# Designing an antibody against a gamma-glutamylcyclotransferase family protein

The target is a gamma-glutamylcyclotransferase family protein from Gammaproteobacteria, or possibly one domain of it. Its site combines a glutamate-rich helical surface with neighbouring loops and strands.

Target sequence: MQHLHQAIQHCPRVAVYGTLKYGHRNHHWLNGADMLGQDRLTGITLYDLGPYPGAKLTPSTGVTVEVYAIYAEQLARLDELEDYLHNSPDKGMYDRRVLATQYGDAWCYIYNPPVEATSQIKSGEW

Starting antibody Fv: VH: QVQLVQSGAEVKKPGASVKVSCKAFGYTFTYSTLHWVRQAPGQGLEWVGWIKNESGETNYAQKFQGRVTMTRDTSISTAYMELSRLRSDDTAVYYCARLNLKSDALYIWGQGTMVTVSS VL: DIQMTQSPSSVSASVGDRVTIACRASESIDNDLNWYQQRPGKAPQLLIYAASYLHSGVPSRFSGSGSGTDFTLTINSLQPEDFATYYCQQYDSYPLTFGGGTKLEIK

Predicted complex (target, then binder):
Amino acid sequence: MQHLHQAIQHCPRVAVYGTLKYGHRNHHWLNGADMLGQDRLTGITLYDLGPYPGAKLTPSTGVTVEVYAIYAEQLARLDELEDYLHNSPDKGMYDRRVLATQYGDAWCYIYNPPVEATSQIKSGEW
Amino acid sequence: QVQLVQSGAEVKKPGASVKVSCKAFGYTFTYSTLHWVRQAPGQGLEWVGWIKNESGETNYAQKFQGRVTMTRDTSISTAYMELSRLRSDDTAVYYCARLNLKSDALYIWGQGTMVTVSS
Amino acid sequence: DIQMTQSPSSVSASVGDRVTIACRASESIDNDLNWYQQRPGKAPQLLIYAASYLHSGVPSRFSGSGSGTDFTLTINSLQPEDFATYYCQQYDSYPLTFGGGTKLEIK
């Protein structure tokens, strides 16, 4: 838990682009979190992975995100959902990186495995 | 490195109980769900149940209801499966496996624990 | 309970062959199907999730297809390390159930 408290002290927000968005199947993982608003991030590219999307840290015309204020226990549950491994970030299904948003810096989950260019979601909308 | 390390092989007599442990390394155990799956010698895979490590909530296959108890100790990142009133047809390798919540698949497996039930 | 029926129960094939393994569910499970590989003496390993999506690190010679009740696993250009038993598994409803397995033998 200590590493999670440090992560939240550093950055108390998450930017979500997929199944965690309002009205999507995993949104309930954010129950109790304050939605700060919507933003469009050009520093990531969105890919279709079937039942869920993934983002890569590459430039794009924009990916629509929702930004939420979160606390350590919520981040811990999101890390389990996304298979983020804090001691080995490149070994999980997703890494997470701090990205700038209009609401401040936010954690954003970044898909580690390779993607096919043909699976890109050019609209930036999941 | 993410892994699940299980306790060693057990030899039991009919009517006894066995408690198999599964220790997690390399990830935050508390928020994970672990499944238990067994495999009799030369046979296929059979689901026993799961435990949510945070809450202690469990779900058992009906076949094991009343004989299986799954618990965990989050302070040592360890899950347990106890099977009582053992019969010879409970002889199997017992696996713990971590559920991937994105894919709903069992993607990290322990090495297995052989439980032999014989008179 | 949803019963999963695999066929064939075993298959012999040569390196480089294309092998197809079938899995049938007793009722519709949409795409809620996983495939596992189990090498002798080892724990199972995930190959495919949601019927058709390769797990990270799985070679592209593996593919899955199907929906509803009928599913297939295909191995293109069989390699020596593919000698194993393959299991399908549904997660549409509890209890989770596995197919009986298909043993793939080289030659």
């Amino acid at each position: 838990m200590q590493h999670l408290h440090q992560a939240i002290q550093h950055c108390p927000r998450v930017a979500v682009y997929g199944t965690l968005k309002y009205g999507h199947r995993n949104h309930h993982w954010l129950n109790g979190a304050d939605m700060l608003g919507q933003d469009r991030l050009t520093g990531i590219t969105l890919y279709d992975l079937g039942p869920y999307p993934g983002a890569k840290l590459t430039p794009s015309t924009g990916v629509t995100v929702e930004v939420y204020a979160i606390y350590a226990e919520q981040l811990a549950r999101l890390d389990e959902l996304e298979d983020y491994l804090h001691n080995s970030p490149d070994k999980g299904m997703y890494d997470r990186r701090v990205l700038a948003t209009q609401y401040g810096d936010a954690w954003c989950y970044i898909y580690n495995p390779p993607v096919e260019a043909t699976s890109q979601i050019k609209s930036g909308e999941w | 490195q993410v892994q699940l390390v299980q306790s060693g092989a057990e030899v039991k007599k009919p009517g006894a109980s066995v408690k198999v442990s599964c220790k997690a390394f390399g990830y935050t155990f508390t928020y994970s769900t672990l499944h238990w799956v067994r495999q009799a010698p030369g046979q296929g895979l059979e689901w026993v149940g799961w435990i949510k490590n945070e809450s202690g909530e469990t779900n058992y296959a009906q076949k094991f209801q009343g004989r299986v108890t799954m618990t965990r100790d989050t302070s040592i990142s360890t899950a347990y499966m106890e099977l009582s009133r053992l019969r010879s047809d409970d002889t199997a390798v017992y696996y713990c496996a971590r559920l991937n919540l994105k894919s709903d698949a069992l993607y990290i497996w322990g090495q297995g624990t052989m439980v032999t039930v014989s008179s | 309970d949803i019963q999963m029926t695999q066929s064939p129960s075993s298959v012999s094939a040569s390196v480089g062959d294309r092998v197809t393994i079938a899995c049938r569910a007793s009722e519709s499970i949409d795409n809620d199907l996983n495939w596992y590989q189990q090498r002798p003496g080892k724990a199972p390993q995930l190959l495919i999730y949601a019927a058709s999506y390769l797990h990270s690190g799985v070679p592209s010679r593996f593919s899955g297809s199907g929906s509803g009740t009928d599913f297939t696993l295909t191995i293109n250009s069989l390699q020596p390390e593919d000698f194993a038993t393959y299991y399908c598994q549904q997660y549409d409803s509890y209890p989770l159930t596995f197919g009986g397995g298909t043993k793939l033998e080289i030659k």

Numbering runs sequentially along each chain, without an antibody numbering scheme. All structures and binding effects here are computed, and confirming them would take experiments. Each variant is compared with the parent, meaning the best design so far.

## Around target Pro51 and the acidic patch

Imagine a variant differing from the starting design only by heavy-chain Tyr107→Asp / light-chain Tyr53→Asn. How would its affinity compare?

Prediction: Much lower. In the parent, heavy-chain Tyr107 in CDR-H3 rests against target Asp83 and hydrogen-bonds to it, while light-chain Tyr53 in CDR-L2 covers target Leu49, Gly50 and Pro51. The variant has no reliable modelled pose. Plausibly, aspartate repels target Asp83 and asparagine covers too little of the loop.

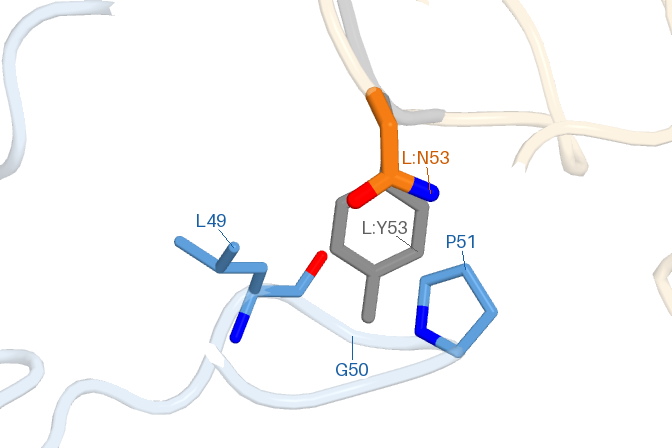
Light-chain Tyr53→Asn, with the old side chain gray, the new one orange, and target Leu49, Gly50 and Pro51 blue. Throughout, dashed lines are the polar contacts of just the one model drawn; a bond that most other predictions lack is treated as absent in the text.

What does heavy-chain Tyr27→Trp / Asn100→Asp / Leu101→Asp with light-chain Ser56→Asp do to affinity?

Prediction: Reduces it sharply. The parent's heavy-chain Leu101 nestles against target Trp29, Glu80 and Leu81, and light-chain Ser56 meets target Pro113. Heavy-chain Tyr27 and Asn100 only graze the surface. No convincing complex emerges, perhaps because a hydrophobic contact is lost and negative charge is added beside an acidic patch.

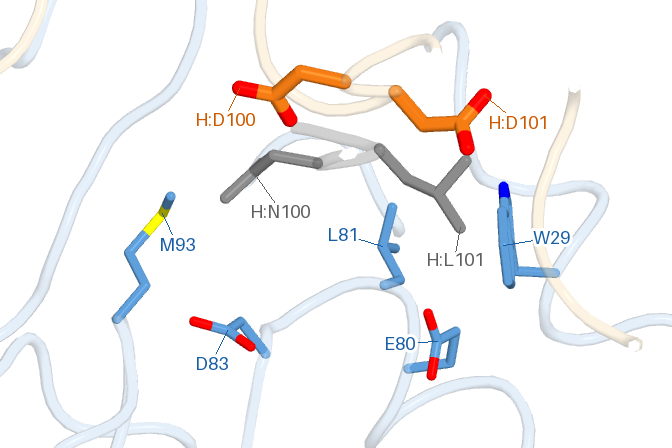
Heavy-chain Asn100→Asp / Leu101→Asp with target Trp29, Glu80, Leu81, Asp83 and Met93.

How does heavy-chain Glu54→Asp / Arg98→Ser with light-chain Tyr53→Lys / Ser56→Arg look for binding?

Prediction: Very poor; binding deteriorates greatly. In the parent, heavy-chain Arg98 forms salt bridges with target Glu80 and Asp83, and heavy-chain Glu54 in CDR-H2 pairs with target Arg77. The variant cannot be placed with confidence. Serine cannot replace arginine's charge and aspartate has less reach than glutamate, though the light-chain mutations may also contribute.

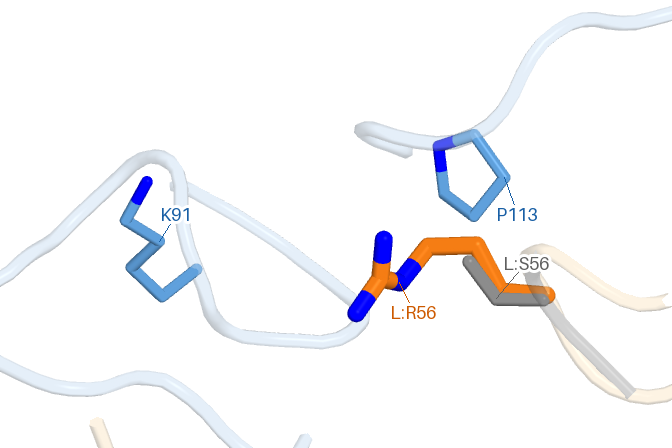
Light-chain Ser56→Arg, laid onto the parent's pose, with target Lys91 and Pro113.

Is the variant with heavy-chain Tyr31→Asn / Ser32→Tyr / Tyr107→Lys and light-chain Ala50→Lys worse at binding than the parent?

Prediction: Yes, far worse. The parent's heavy-chain Tyr31 in CDR-H1 lies across target Met1, Ala76, Arg77 and Glu80. Heavy-chain Ser32 skims target Glu80, and light-chain Ala50 fits against target Pro51. With no dependable pose, we can only infer that losing the tyrosine contacts while enlarging small side chains spoils the fit.

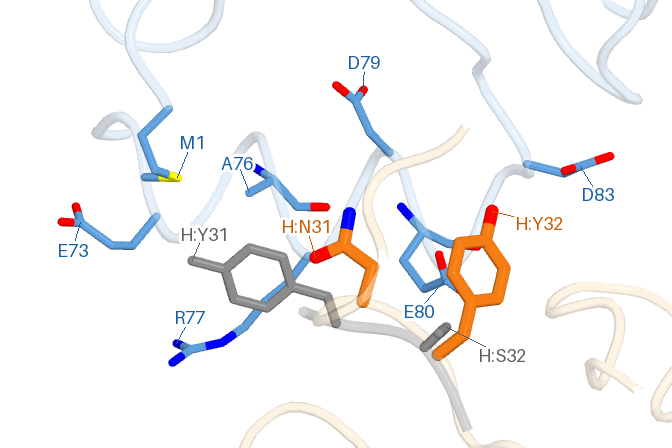
Heavy-chain Tyr31→Asn / Ser32→Tyr, laid onto the parent's pose, with target Met1, Ala76, Arg77 and Glu80.

Is heavy-chain Asn100→His / Tyr107→Ile predicted to strengthen or weaken binding?

Prediction: Neither; binding stays about the same. Histidine settles against target Asp83 and Met93, which asparagine only brushed. Isoleucine gives up tyrosine's hydrogen bond and most of its contact with target Asp83, and heavy-chain Lys102 loses its packing against target Tyr94. Gains and losses may cancel, and the parent is kept.

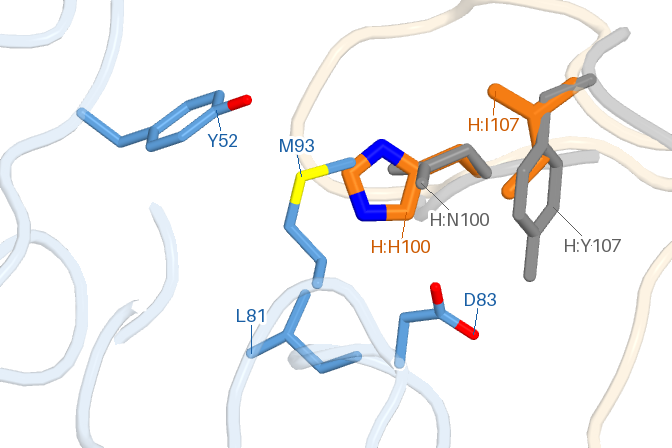
Heavy-chain Asn100→His / Tyr107→Ile with target Tyr52, Leu81, Asp83 and Met93.

## The helix face and CDR-L2

Suppose the only mutations are heavy-chain Tyr31→Asn / Leu99→Lys. How would affinity compare?

Prediction: Lower than the parent's. Of the surface tyrosine covered, asparagine reaches only target Glu80. Lysine makes no lasting contact where leucine grazed that same glutamate. The salt bridge to target Arg77 and the packing against target Tyr94 also disappear. A broad ring probably suits this helix better, although neither mutation is tested alone.

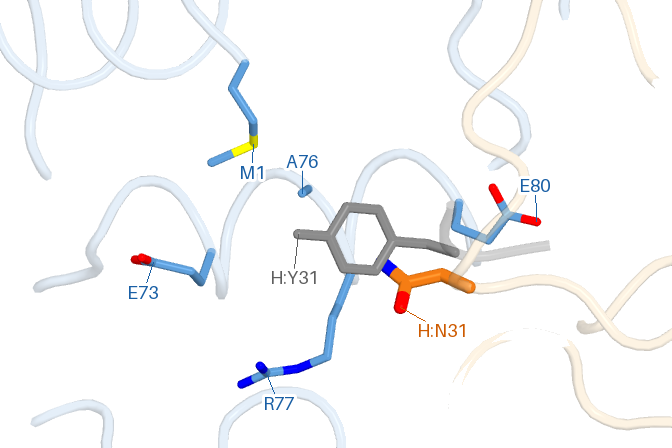
Heavy-chain Tyr31→Asn with target Met1, Glu73, Ala76, Arg77 and Glu80.

What does heavy-chain Thr33→Ile / light-chain Tyr53→Trp do to affinity?

Prediction: Raises it. Tryptophan keeps tyrosine's contact with target Leu49 and Gly50 but trades target Pro51 for Asp48. Isoleucine has no stable contact, whereas threonine lightly touched target Glu80. The larger ring may cover this stretch better, though isoleucine could help indirectly. Both mutations enter the new parent.

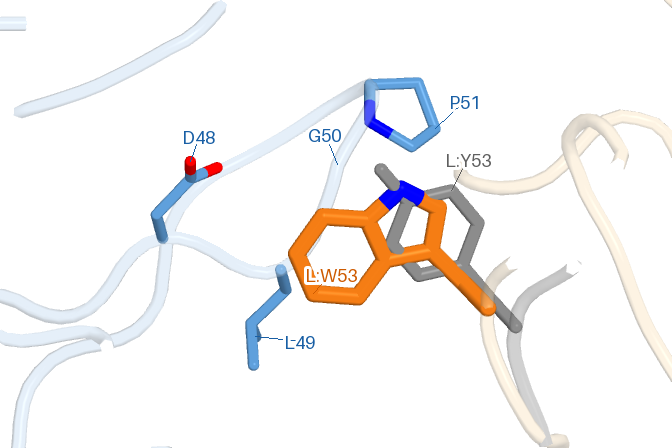
Light-chain Tyr53→Trp with target Asp48, Leu49, Gly50 and Pro51.

How does heavy-chain Leu34→Ile / Tyr107→Phe with light-chain Trp53→Tyr / His55→Arg look for binding?

Prediction: Poor; binding falls steeply. The variant removes the hydroxyl that bonds to target Asp83 and undoes the tryptophan, and its pose is uncertain. Tyrosine at light-chain 53 was compatible with the starting pose, so that reversal seems an insufficient explanation. Heavy-chain Leu34 and light-chain His55 lack steady target contacts, but replacing them might disturb the antibody's own loops.

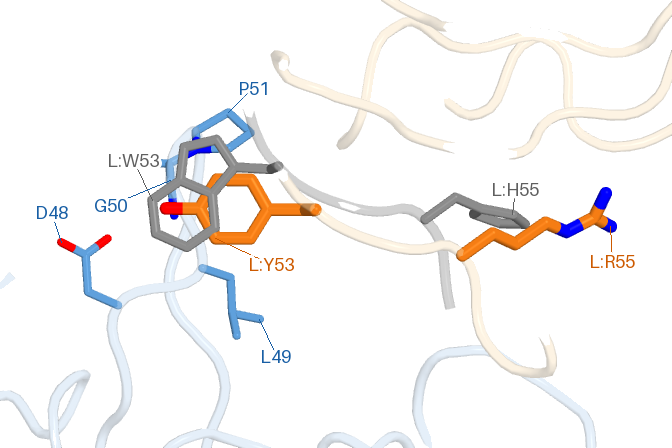
Light-chain Trp53→Tyr / His55→Arg with target Asp48, Leu49, Gly50 and Pro51.

## The heavy-chain loops and their neighbours

Is the heavy-chain Glu54→Trp / Lys102→Val / Ser103→Val variant worse at binding than the parent?

Prediction: Yes, much worse. The parent's heavy-chain Lys102 reaches among target Tyr52, Leu81, Met93 and Tyr94, forms a salt bridge with target Glu82 and hydrogen-bonds to target Thr19. Neighbouring Ser103 only brushes target Tyr52. No trustworthy pose remains, and valine is probably too short and nonpolar to replace lysine. Tryptophan also removes the charge paired with target Arg77, even if it relieves repulsion from target Glu73.

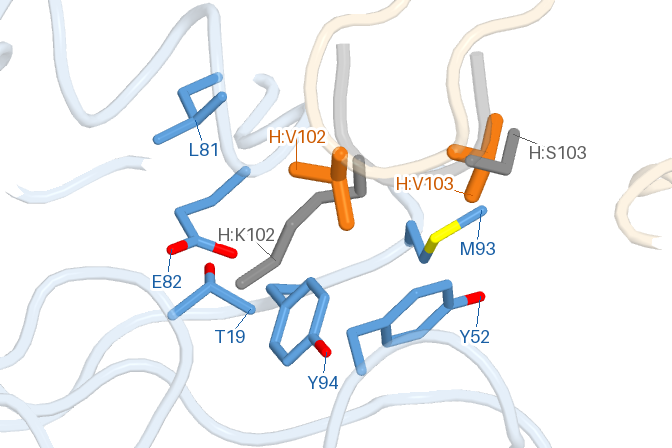
Heavy-chain Lys102→Val / Ser103→Val with target Thr19, Tyr52, Leu81, Glu82, Met93 and Tyr94.

Is heavy-chain Lys52→Asn / Asn100→His expected to strengthen or weaken binding?

Prediction: Weaken it. Heavy-chain position 52 makes no persistent contact either way. Histidine presses against target Tyr52 and Met93, where asparagine only grazed the methionine, and heavy-chain Lys102 switches from packing against target Tyr94 to hydrogen-bonding with it. These contacts do not readily explain the decline.

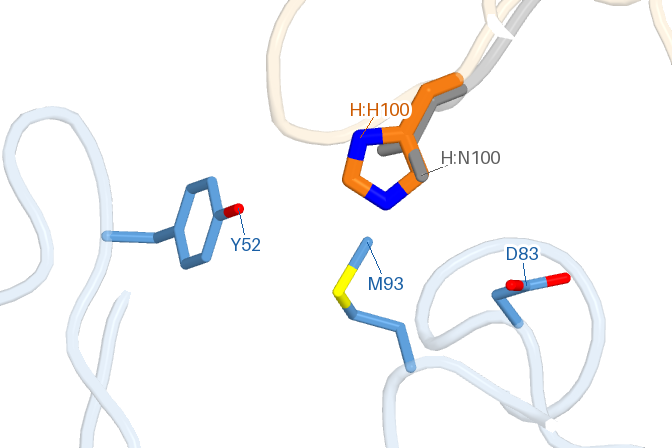
Heavy-chain Asn100→His with target Tyr52, Asp83 and Met93.

Imagine the parent with heavy-chain Tyr27→Leu / Tyr31→Arg and light-chain Ser56→Lys. How would its affinity compare?

Prediction: Far lower. In the parent, heavy-chain Tyr31 covers target Ala76, Arg77 and Glu80, heavy-chain Tyr27 skims target Glu80 and Leu85, and light-chain Ser56 meets target Pro113. The variant finds no reliable placement. The new arginine may be repelled by target Arg77, and lysine may fit poorly beside the proline.

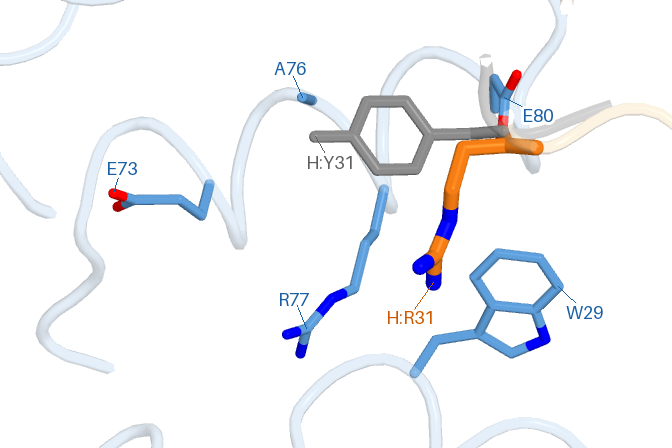
Heavy-chain Tyr31→Arg with target Trp29, Glu73, Ala76, Arg77 and Glu80.

What does heavy-chain Arg98→His / Tyr107→Arg with light-chain Trp53→Leu do to affinity?

Prediction: Reduces it greatly. These positions supply the parent's salt bridges to target Glu80 and Asp83, a hydrogen bond to Asp83, and the ring over target Asp48 to Gly50. The new pose is unresolved. Histidine is shorter than arginine and mostly neutral, and adding arginine at heavy-chain 107 apparently cannot offset the combined losses.

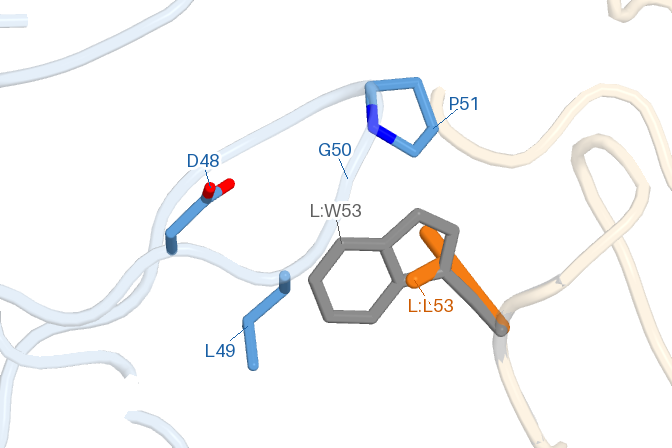
Light-chain Trp53→Leu, laid onto the parent's pose, with target Asp48, Leu49, Gly50 and Pro51.

## Target Asp83 and the rim

How does heavy-chain Thr28→Asp / Asp104→Glu / Tyr107→Phe with light-chain His55→Tyr look for binding?

Prediction: Promising; binding improves. Phenylalanine still rests against target Asp83, without the hydrogen bond. Heavy-chain 104 loses its salt bridge to target Arg25, and heavy-chain 28 still only skims target Glu80. Light-chain Tyr55 now brushes target Met93, and heavy-chain Lys102 gains a hydrogen bond to target Tyr94. The contacts leave the gain largely unexplained, but suggest that the hydroxyl at heavy-chain 107 is dispensable. All four mutations carry forward.

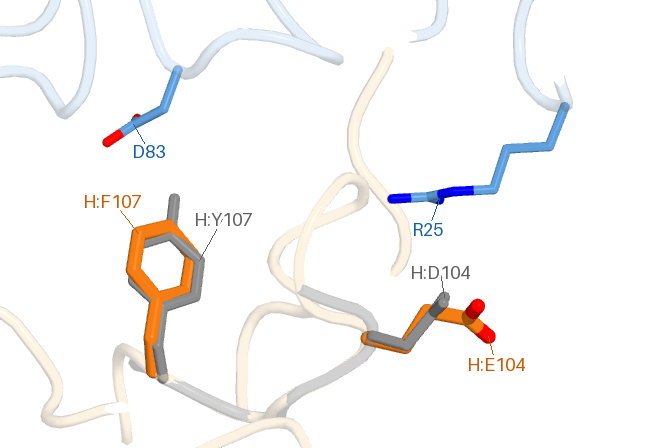
Heavy-chain Asp104→Glu / Tyr107→Phe with target Arg25 and Asp83.

Is the heavy-chain Tyr31→Phe / Asn100→Ser variant worse at binding than the parent?

Prediction: Yes, by a wide margin. Locally it looks fine: phenylalanine keeps the helix contacts and adds target Glu73, while serine hydrogen-bonds to target Asp83, which asparagine only brushed. But the antibody shifts, picking up contacts with target His86 and Met93. Heavy-chain Arg98 loses its salt bridge to target Asp83, and light-chain Tyr49 loses both its packing against target Pro51 and its hydrogen bond to the backbone of target Leu49. Those losses probably outweigh the gains.

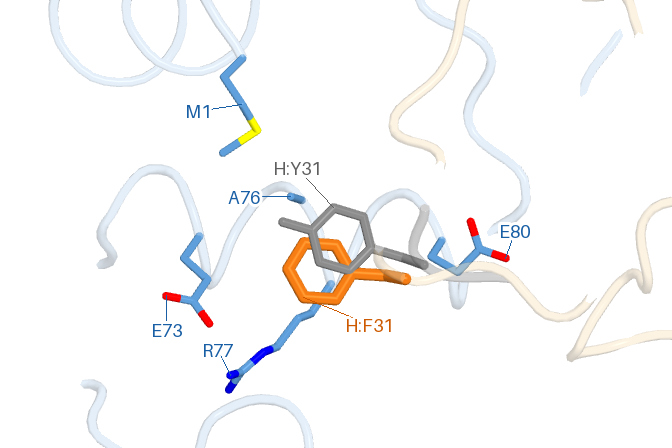
Heavy-chain Tyr31→Phe with target Met1, Glu73, Ala76, Arg77 and Glu80.

Is heavy-chain Lys52→Asn / Ser55→Asp with light-chain Asn31→Ser predicted to strengthen or weaken binding?

Prediction: Strengthen it. None of these CDR-H2 and CDR-L1 positions holds a steady target contact before or after, so any cause is presumably indirect, such as loop shape. Heavy-chain Lys52→Asn also appears in an earlier variant predicted to bind worse, so it cannot be credited alone. All three mutations are kept.

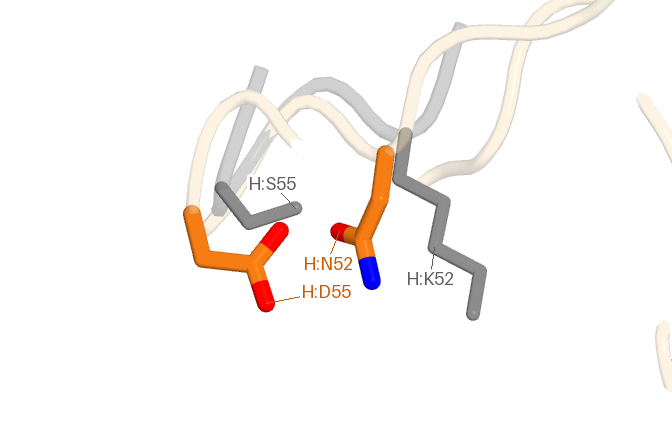
Heavy-chain Lys52→Asn / Ser55→Asp, with no target residue close enough to draw.

## The whole interface

The best design carries heavy-chain Thr28→Asp / Thr33→Ile / Lys52→Asn / Ser55→Asp / Asp104→Glu / Tyr107→Phe and light-chain Asn31→Ser / Tyr53→Trp / His55→Tyr. It is predicted to bind far better than the start, with a confidently modelled interface.

Final sequence: VH: QVQLVQSGAEVKKPGASVKVSCKAFGYDFTYSILHWVRQAPGQGLEWVGWINNEDGETNYAQKFQGRVTMTRDTSISTAYMELSRLRSDDTAVYYCARLNLKSEALFIWGQGTMVTVSS VL: DIQMTQSPSSVSASVGDRVTIACRASESIDSDLNWYQQRPGKAPQLLIYAASWLYSGVPSRFSGSGSGTDFTLTINSLQPEDFATYYCQQYDSYPLTFGGGTKLEIK

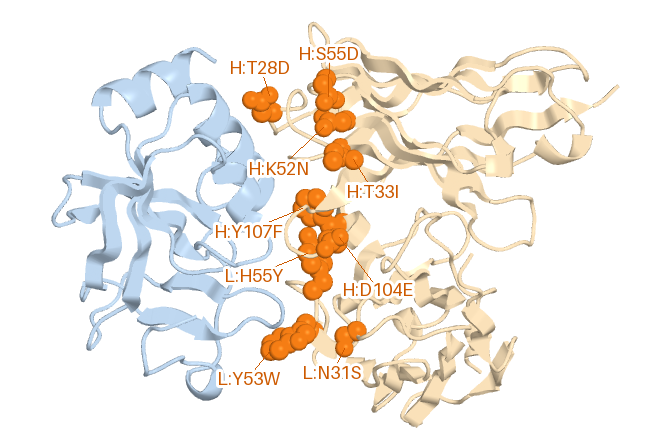
The final complex, with the target pale blue, the antibody pale orange and side chains that differ from the start as orange spheres.

What does this target want from a binder? Because the mutations come in groups, each preference is an inference. In heavy-chain CDR-H3, the predictions favor long, positive side chains: Arg98 for target Glu80 and Asp83, and Lys102 for target Glu82. They also favor hydrophobic Leu101 against target Trp29 and Leu81, and an uncharged residue such as phenylalanine at heavy-chain 107. Along the helix, they favor keeping heavy-chain Tyr31, with heavy-chain Glu54 opposite target Arg77.

On the light chain, the predictions favor aromatic Tyr49 and Trp53 over the target's Asp48 to Tyr52 stretch, with small residues at light-chain 50 and 56. They argue against charged replacements at those small positions or at heavy-chain 107, aspartates at heavy-chain 100 and 101, and new local contacts that come at the expense of the established pose.